Nanobody design against a Lysobacter DUF7674 family protein

The target was a DUF7674 family protein from Lysobacter: MNYDQAAMELASRVRRRFPEEASRTDLWLEERGSADLPQSGYLWIEAFAGRVTDAVRDRRSANVIELTGFFAVEYREGSAAVQHIIDVAFAENILFGIDADARRWAWPHIATAIRQLYAGIWGVPRP

The starting nanobody, numbered sequentially along its chain, was: QVQLQESGGGLVQPGGSLRLSCAASGTISELYSSGWYRQAPGKERELVASIKAFIGIQYAESVEGRFTISRDNVKNTLYLQMNSLKPEDTAMYYCRDPEGNSWGQGTQVTVSS

This is the structural model for those sequences.
Amino acid sequence: MNYDQAAMELASRVRRRFPEEASRTDLWLEERGSADLPQSGYLWIEAFAGRVTDAVRDRRSANVIELTGFFAVEYREGSAAVQHIIDVAFAENILFGIDADARRWAWPHIATAIRQLYAGIWGVPRP
Amino acid sequence: QVQLQESGGGLVQPGGSLRLSCAASGTISELYSSGWYRQAPGKERELVASIKAFIGIQYAESVEGRFTISRDNVKNTLYLQMNSLKPEDTAMYYCRDPEGNSWGQGTQVTVSS
Repeated sequence: MNYDQAAMELASRVRRRFPEEASRTDLWLEERGSADLPQSGYLWIEAFAGRVTDAVRDRRSANVIELTGFFAVEYREGSAAVQHIIDVAFAENILFGIDADARRWAWPHIATAIRQLYAGIWGVPRP
Repeated sequence: QVQLQESGGGLVQPGGSLRLSCAASGTISELYSSGWYRQAPGKERELVASIKAFIGIQYAESVEGRFTISRDNVKNTLYLQMNSLKPEDTAMYYCRDPEGNSWGQGTQVTVSS
């Protein structure tokens, strides 16, 4: 299974759909010294999950819905490789560093397929 | 193709400590983003701790404050320092390279009263 190609192709679709969020992700990676690491679609998708995290911190429900909704569709329609990348690079990381109140607020706004993937890794967020 | 080998498990009394190691072999390390998972008998495999190249470190609530994940990029080795061990931590512990979807064979941790 070619995870590298699947991740790069997924990243390309994400950039096309969310050009502003993708630009913020590119800048975020550049500021963290991404030139010193291998170019990787997987690592880019991991970093992109931070755009959901930002939206949660800011209580921007429309962005949480749109971002996780796109990945839910990609998951449903994607190959096994795409599904795996979405699970471990995106869904696992969308609530990274988020406090309990923000996680509780975010939970109903996260697309169902993405919630299920997240809960399979971390469990349902506690109240 | 990355092969992962866990070590450092064993039998320990409650309150004890263990340090697990996960060595990558044979190829370029895929430990830029990785984690430790565990599976107790009759339970689902669960993520214990993750370390991500750009994002940082995250712990399951049940182990936060007691476990510490770390990585040595020169040795391509991932570590899990486990302190204040409880019987509930008894499980087979696995490391994972999530990008390549690779798992180690696991190392048993048994905490018995």

All structures here were predicted, and every binding outcome was computed from them rather than measured.

The first variant was I55L+G100Y. Binder I55, in CDR2, lay against target E46, N93 and F96, while G100, in CDR3, only grazed target Y3. With both edits, the binder was predicted to bind much more tightly, and the variant became the working design. L55 also reached target W28, and Y100 rested against Y3 and D4, hydrogen bonding to D4. A ring in place of glycine plausibly added useful surface, though this variant could not separate the edits.

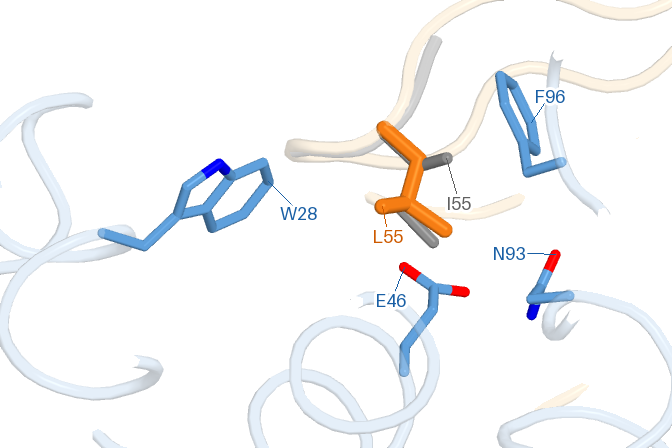
I55L beside target W28, E46, N93 and F96, with the old side chain gray, the new one orange and target residues blue. These views use one predicted model apiece and draw its polar contacts as dashes; the text follows the consensus of the predictions, so the two can differ.

G56S+I57A changed two CDR2 residues that only brushed target F96. After these edits the binder was predicted to bind more loosely, and neither was kept. Both positions still brushed F96, but binder K52 lost contact with target N93 and L55 with target E46, while new polar contacts formed nearby. The loop may have shifted unfavorably.

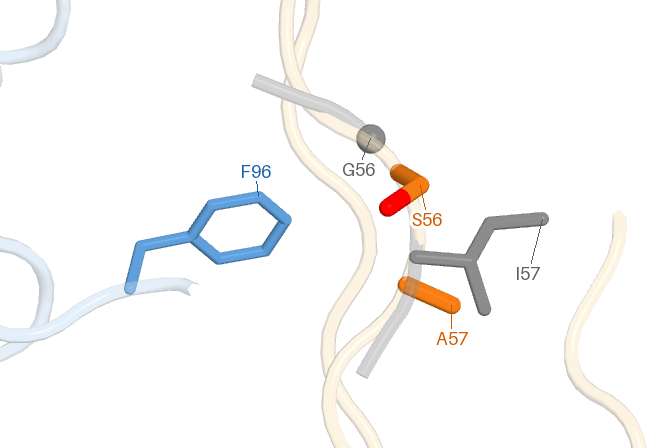
G56S+I57A near target F96.

F54Y added a hydroxyl to a CDR2 ring nestled among target W28, L29, R32, S34, L37 and L43. Relative to the working design, predicted binding deteriorated, so F54 stayed. Tyrosine kept these neighbors except S34. The patch is largely nonpolar, and the hydroxyl probably gave up water without finding a good partner.

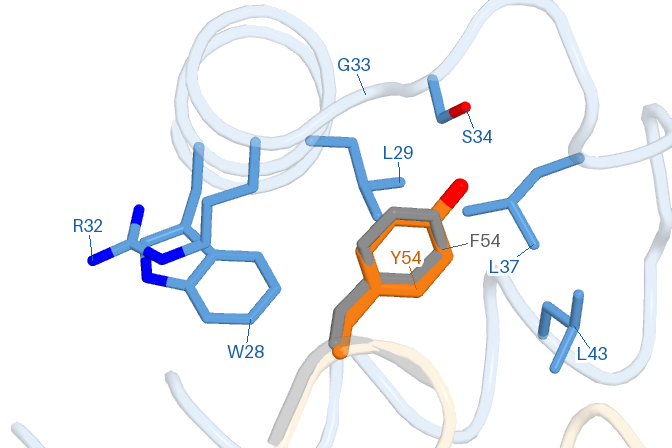
F54Y among target W28, L29, R32, S34, L37 and L43.

L55F+Y100M replaced the leucine touching target W28, E46, N93 and F96 and the tyrosine touching target Y3 and D4. The pair greatly weakened predicted binding and was dropped. The complex could not be modelled reliably, so its contacts were unknown. Phenylalanine may have been too bulky, and methionine lacks tyrosine's hydroxyl, but neither explanation could be checked.

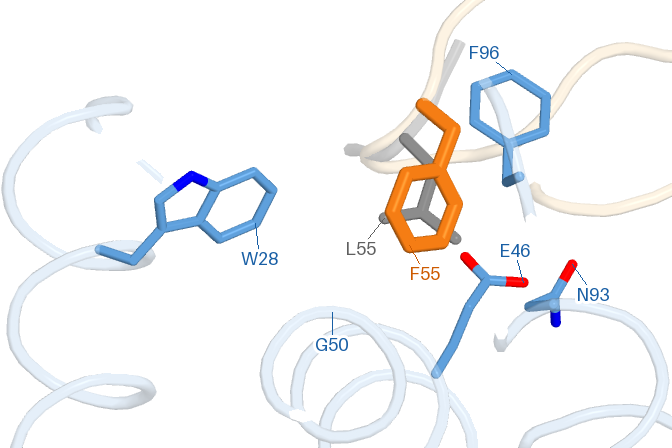
L55F with target W28, E46, G50, N93 and F96.

F54Y+E99G+Y100G altered the ring in the target's W28 patch and two CDR3 residues. Binder E99 had rested on target Y42, near the like-charged D4, and Y100 had hydrogen bonded to D4. This variant was expected to bind far less tightly and was set aside. Y54 kept the old neighbors, but the glycines only skimmed Y3 and Y42. Since F54Y alone had cost less, stripping the CDR3 side chains probably added to the loss, despite removing a charge repulsion.

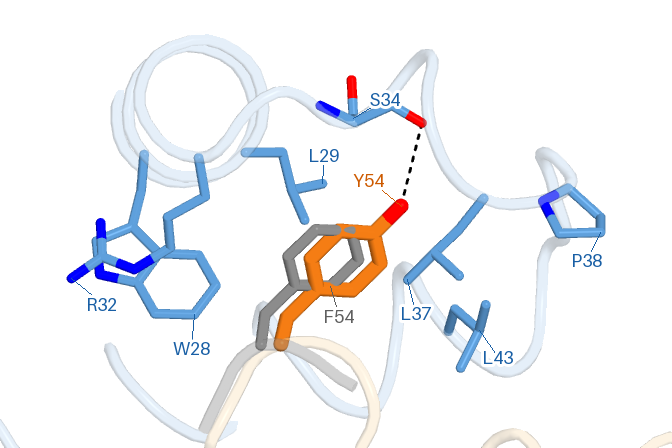
F54Y with target W28, L29, R32, S34, L37, P38 and L43.

K52R changed a CDR2 lysine that lay against target E46 and N93 and formed a salt bridge with E92. With arginine, the binder was predicted to bind more loosely, and K52 was retained. R52 bridged both glutamates, but binder L55 lost its contact with E46. The larger charged group may have disturbed neighboring packing by more than the extra salt bridge repaid.

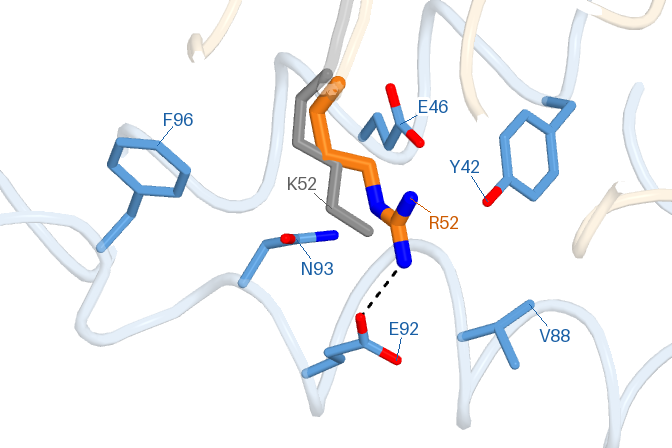
K52R with target Y42, E46, V88, E92, N93 and F96.

L55M put an unbranched chain where leucine met target W28, E46, N93 and F96. Computed binding declined against the working design, which kept L55. Methionine did not reach W28, and binder K52 lost contact with target N93. A compact, branched side chain may fill this site better than a flexible one.

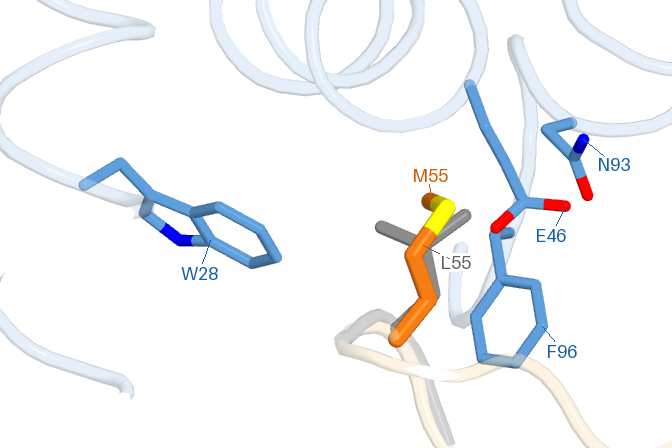
L55M beside target W28, E46, N93 and F96.

E30R+A53L+I57T came next. Binder E30, in CDR1, had no lasting target contact, A53 touched target L43, and I57 grazed target F96. The edits strengthened predicted binding, and all three entered the working design. R30 still had no partner, L53 only brushed target L37, and T57 still grazed F96. Elsewhere, binder K52 gained a salt bridge to target E46, and binder Q58 and E99 hydrogen bonded to target N93 and S40, while F54 lost L43. The benefit may have been indirect and could not be assigned to one edit.

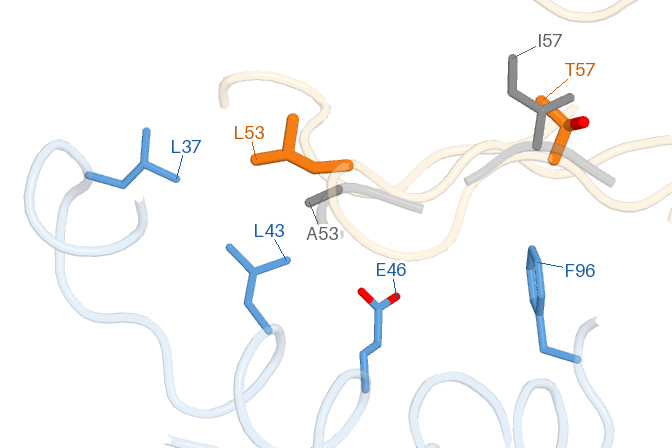
A53L+I57T with target L37, L43, E46 and F96.

P98K replaced a CDR3 proline that sat against target Y42 and V88 and hydrogen bonded to H84 through its backbone. With this edit alone, the variant was expected to bind more tightly than the working design, and it was carried forward. K98 gave up Y42 but kept the V88 and H84 contacts and formed a salt bridge with target E92. Binder K52 also exchanged its E46 bridge for a hydrogen bond to N93. Lysine probably suited the site because its hydrocarbon stem could cover valine while its tip reached the acid.

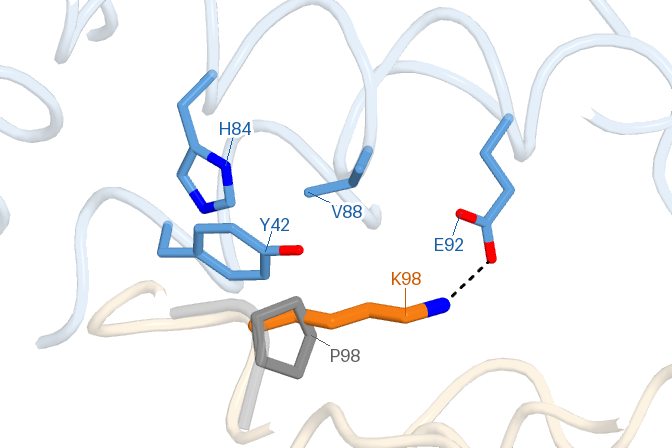
P98K with target Y42, H84, V88 and E92.

Y32H changed a CDR1 tyrosine lying against target L37 and L43. Afterward the binder was predicted to bind about as before, and the working design kept Y32. Histidine touched only L43, suggesting that this position's contact with L37 contributed little.

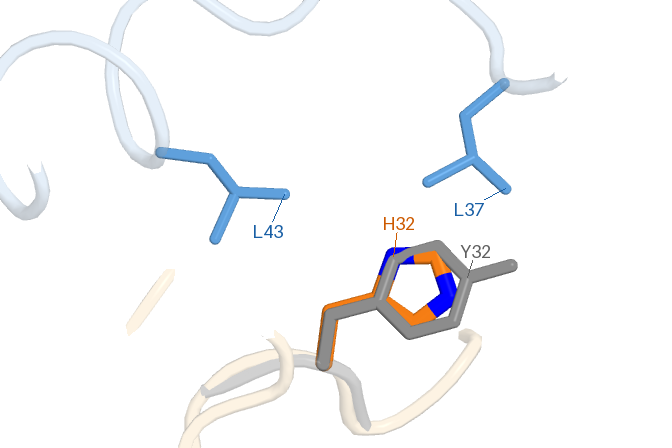
Y32H beside target L37 and L43.

Y32D+S50Y+Y59R changed that same tyrosine and two CDR2 residues, S50 and Y59, which had only slight contact with target E92 and W122, respectively. Predicted binding deteriorated sharply, and the edits were discarded. D32 kept only L43, Y50 leaned on W122, and R59 had no stable partner. These contacts did not explain so large a loss, though a charge beside leucine or crowding at position 50 could have contributed.

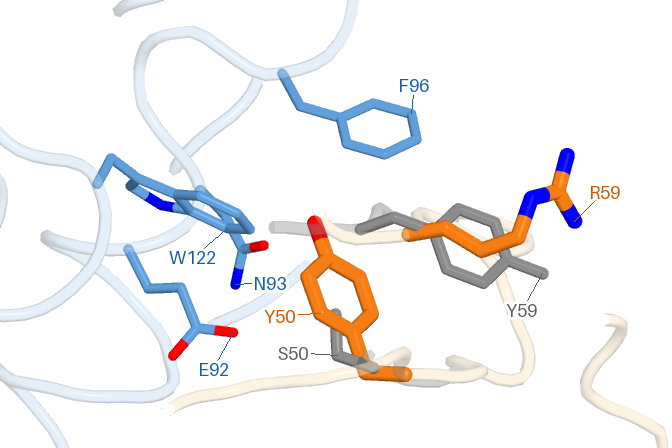
S50Y+Y59R with target E92, N93, F96 and W122.

G56E added an acidic side chain where glycine had skimmed target F96. The edit left modelled binding essentially as it was and was not adopted. E56 lay against F96, and binder S33, S50 and Q58 gained hydrogen bonds to the target. However, binder K52 lost its salt bridge to target E92, and F54 lost target S34 and L43. Gains and losses may have cancelled.

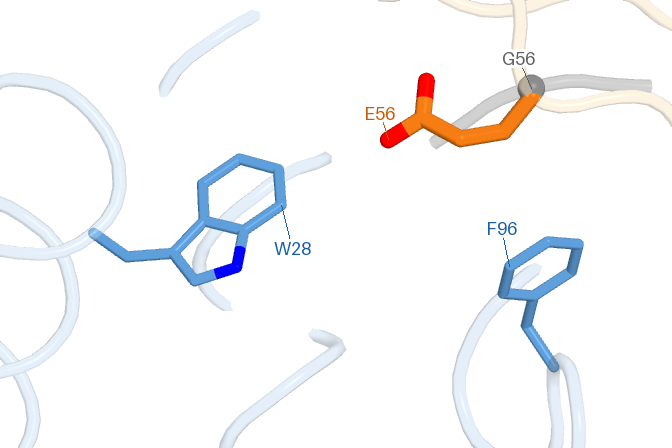
G56E near target W28 and F96.

L55I restored the starting residue where leucine touched target W28, E46, N93 and F96. This variant was expected to bind about as tightly as the working design, so L55 stayed. Isoleucine lost only W28, making that contact an unlikely explanation for methionine's poorer result. Either branched residue seemed adequate, which suggested that G100Y had supplied most of the first variant's gain, although the background had since changed.

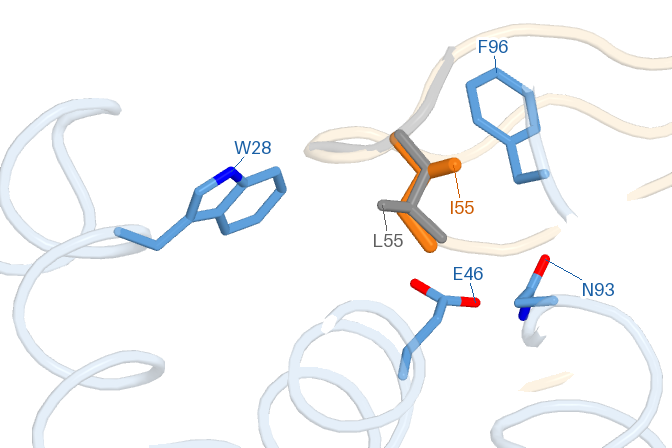
L55I beside target W28, E46, N93 and F96.

In Y59K+K98R+N101P, binder Y59 had grazed target W122, K98 had contacted target H84, V88 and E92, and N101 had rested on target Y3 and H84, hydrogen bonding to Y3. After these edits, predicted binding was looser, and none was kept. K59 still grazed W122, and R98 preserved lysine's contacts while adding target Y42. P101 stayed against Y3 and H84 but lost the hydrogen bond. That loss, or proline's constraint on the backbone, was a plausible but unisolated cause.

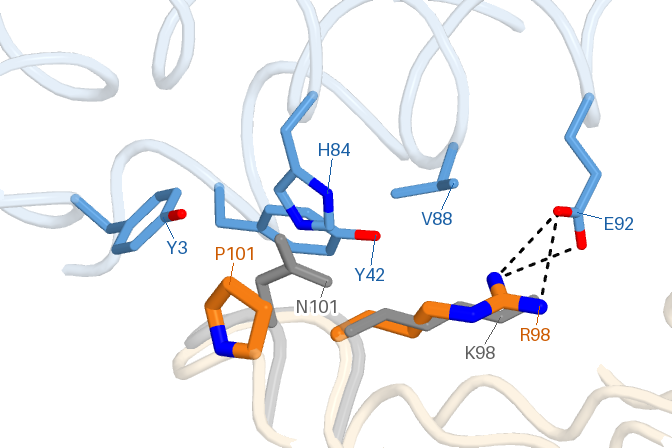
K98R+N101P with target Y3, Y42, H84, V88 and E92.

F54L+G56A+K98E changed the ring in the target's W28 patch, the glycine near target F96 and the lysine paired with target E92. Compared with the working design, computed binding fell steeply, and the variant was dropped. L54 reached only W28 and R32, A56 touched F96, and E98 lost V88 and placed a negative charge beside E92. A less filled patch and repulsion in place of a salt bridge probably both counted.

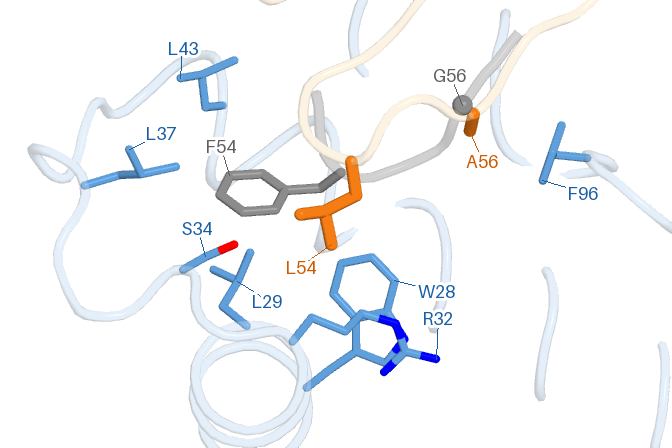
F54L+G56A with target W28, L29, R32, S34, L37, L43 and F96.

L55F+Y59F+Y100P replaced the leucine between target W28 and F96, the tyrosine grazing target W122 and the tyrosine hydrogen bonded to target D4. The combination greatly weakened predicted binding and was not carried forward. F55 kept E46, N93 and F96 but missed W28, F59 had no persistent contact, and P100 only brushed target Y3. Every variant that removed Y100 had fared much worse in the predictions, pointing to its loss as a contributor, although other edits always accompanied it.

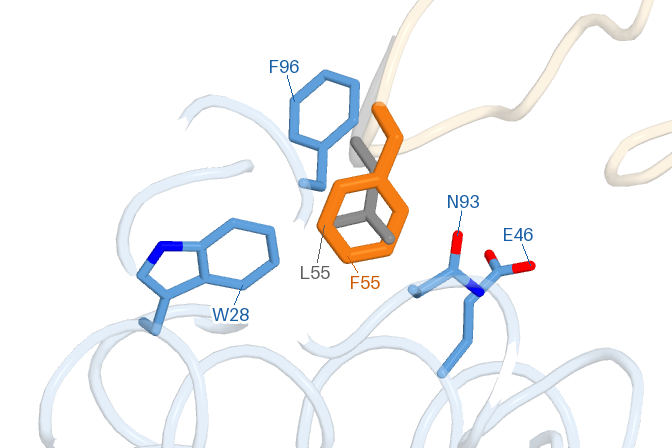
L55F beside target W28, E46, N93 and F96.

S50R+F54Y+G56N changed the serine just touching target E92, the ring in the W28 patch and the glycine beside target F96. The variant was expected to bind far less tightly, and the working design stood. R50 formed a salt bridge with E92 and a hydrogen bond with target N93, and N56 lay against F96. However, binder K52 lost its own E92 bridge, and Y54 retained only target W28 and R32. Arginine may have competed with K52 while the loop drew away from the nonpolar patch.

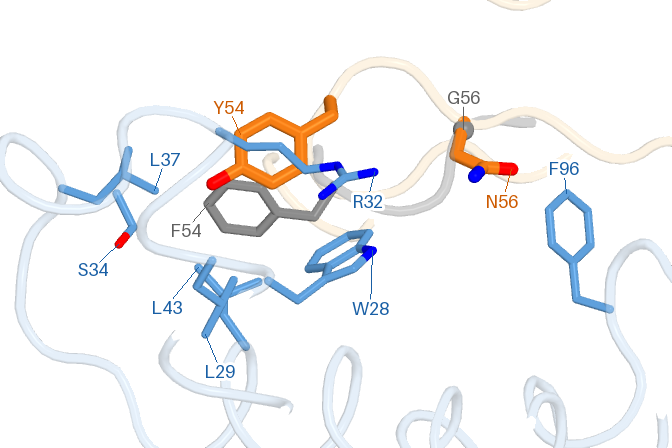
F54Y+G56N with target W28, L29, R32, S34, L37, L43 and F96.

The best design overall was the working design reached with P98K, carrying E30R+A53L+I55L+I57T+P98K+G100Y. It had a confidently modelled interface and was predicted to bind far more tightly than the start.

Its sequence was: QVQLQESGGGLVQPGGSLRLSCAASGTISRLYSSGWYRQAPGKERELVASIKLFLGTQYAESVEGRFTISRDNVKNTLYLQMNSLKPEDTAMYYCRDKEYNSWGQGTQVTVSS

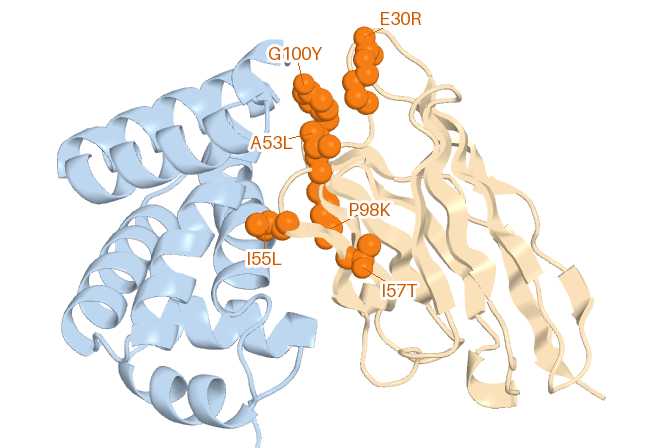
The whole final complex, with the target pale blue, the binder pale orange and side chains that differ from the start as orange spheres.

In CDR2, the predictions favored phenylalanine at binder position 54, covering the target patch around W28, L29, L37 and L43, and leucine or isoleucine at 55, against target E46, N93 and F96. They favored lysines at binder positions 52 and 98, both paired with target E92. In CDR3 they also favored tyrosine at 100 and, less certainly, asparagine at 101, hydrogen bonded to target D4 and Y3, respectively. Binder L47 and Q58 covered target W122, and S33 hydrogen bonded to target E46, but these positions were never varied. Binder position 32 tolerated histidine, and 56 tolerated glutamate.

The predictions argued against Y54, M55 and R52 in the binder, each tested alone. Evidence from combined edits also discouraged L54, F55, an acid at 98, large residues at 50 and removal of Y100. Extra salt bridges or hydrogen bonds were not enough in themselves, and the predictions favored adding them while preserving the packing around binder F54 and L55.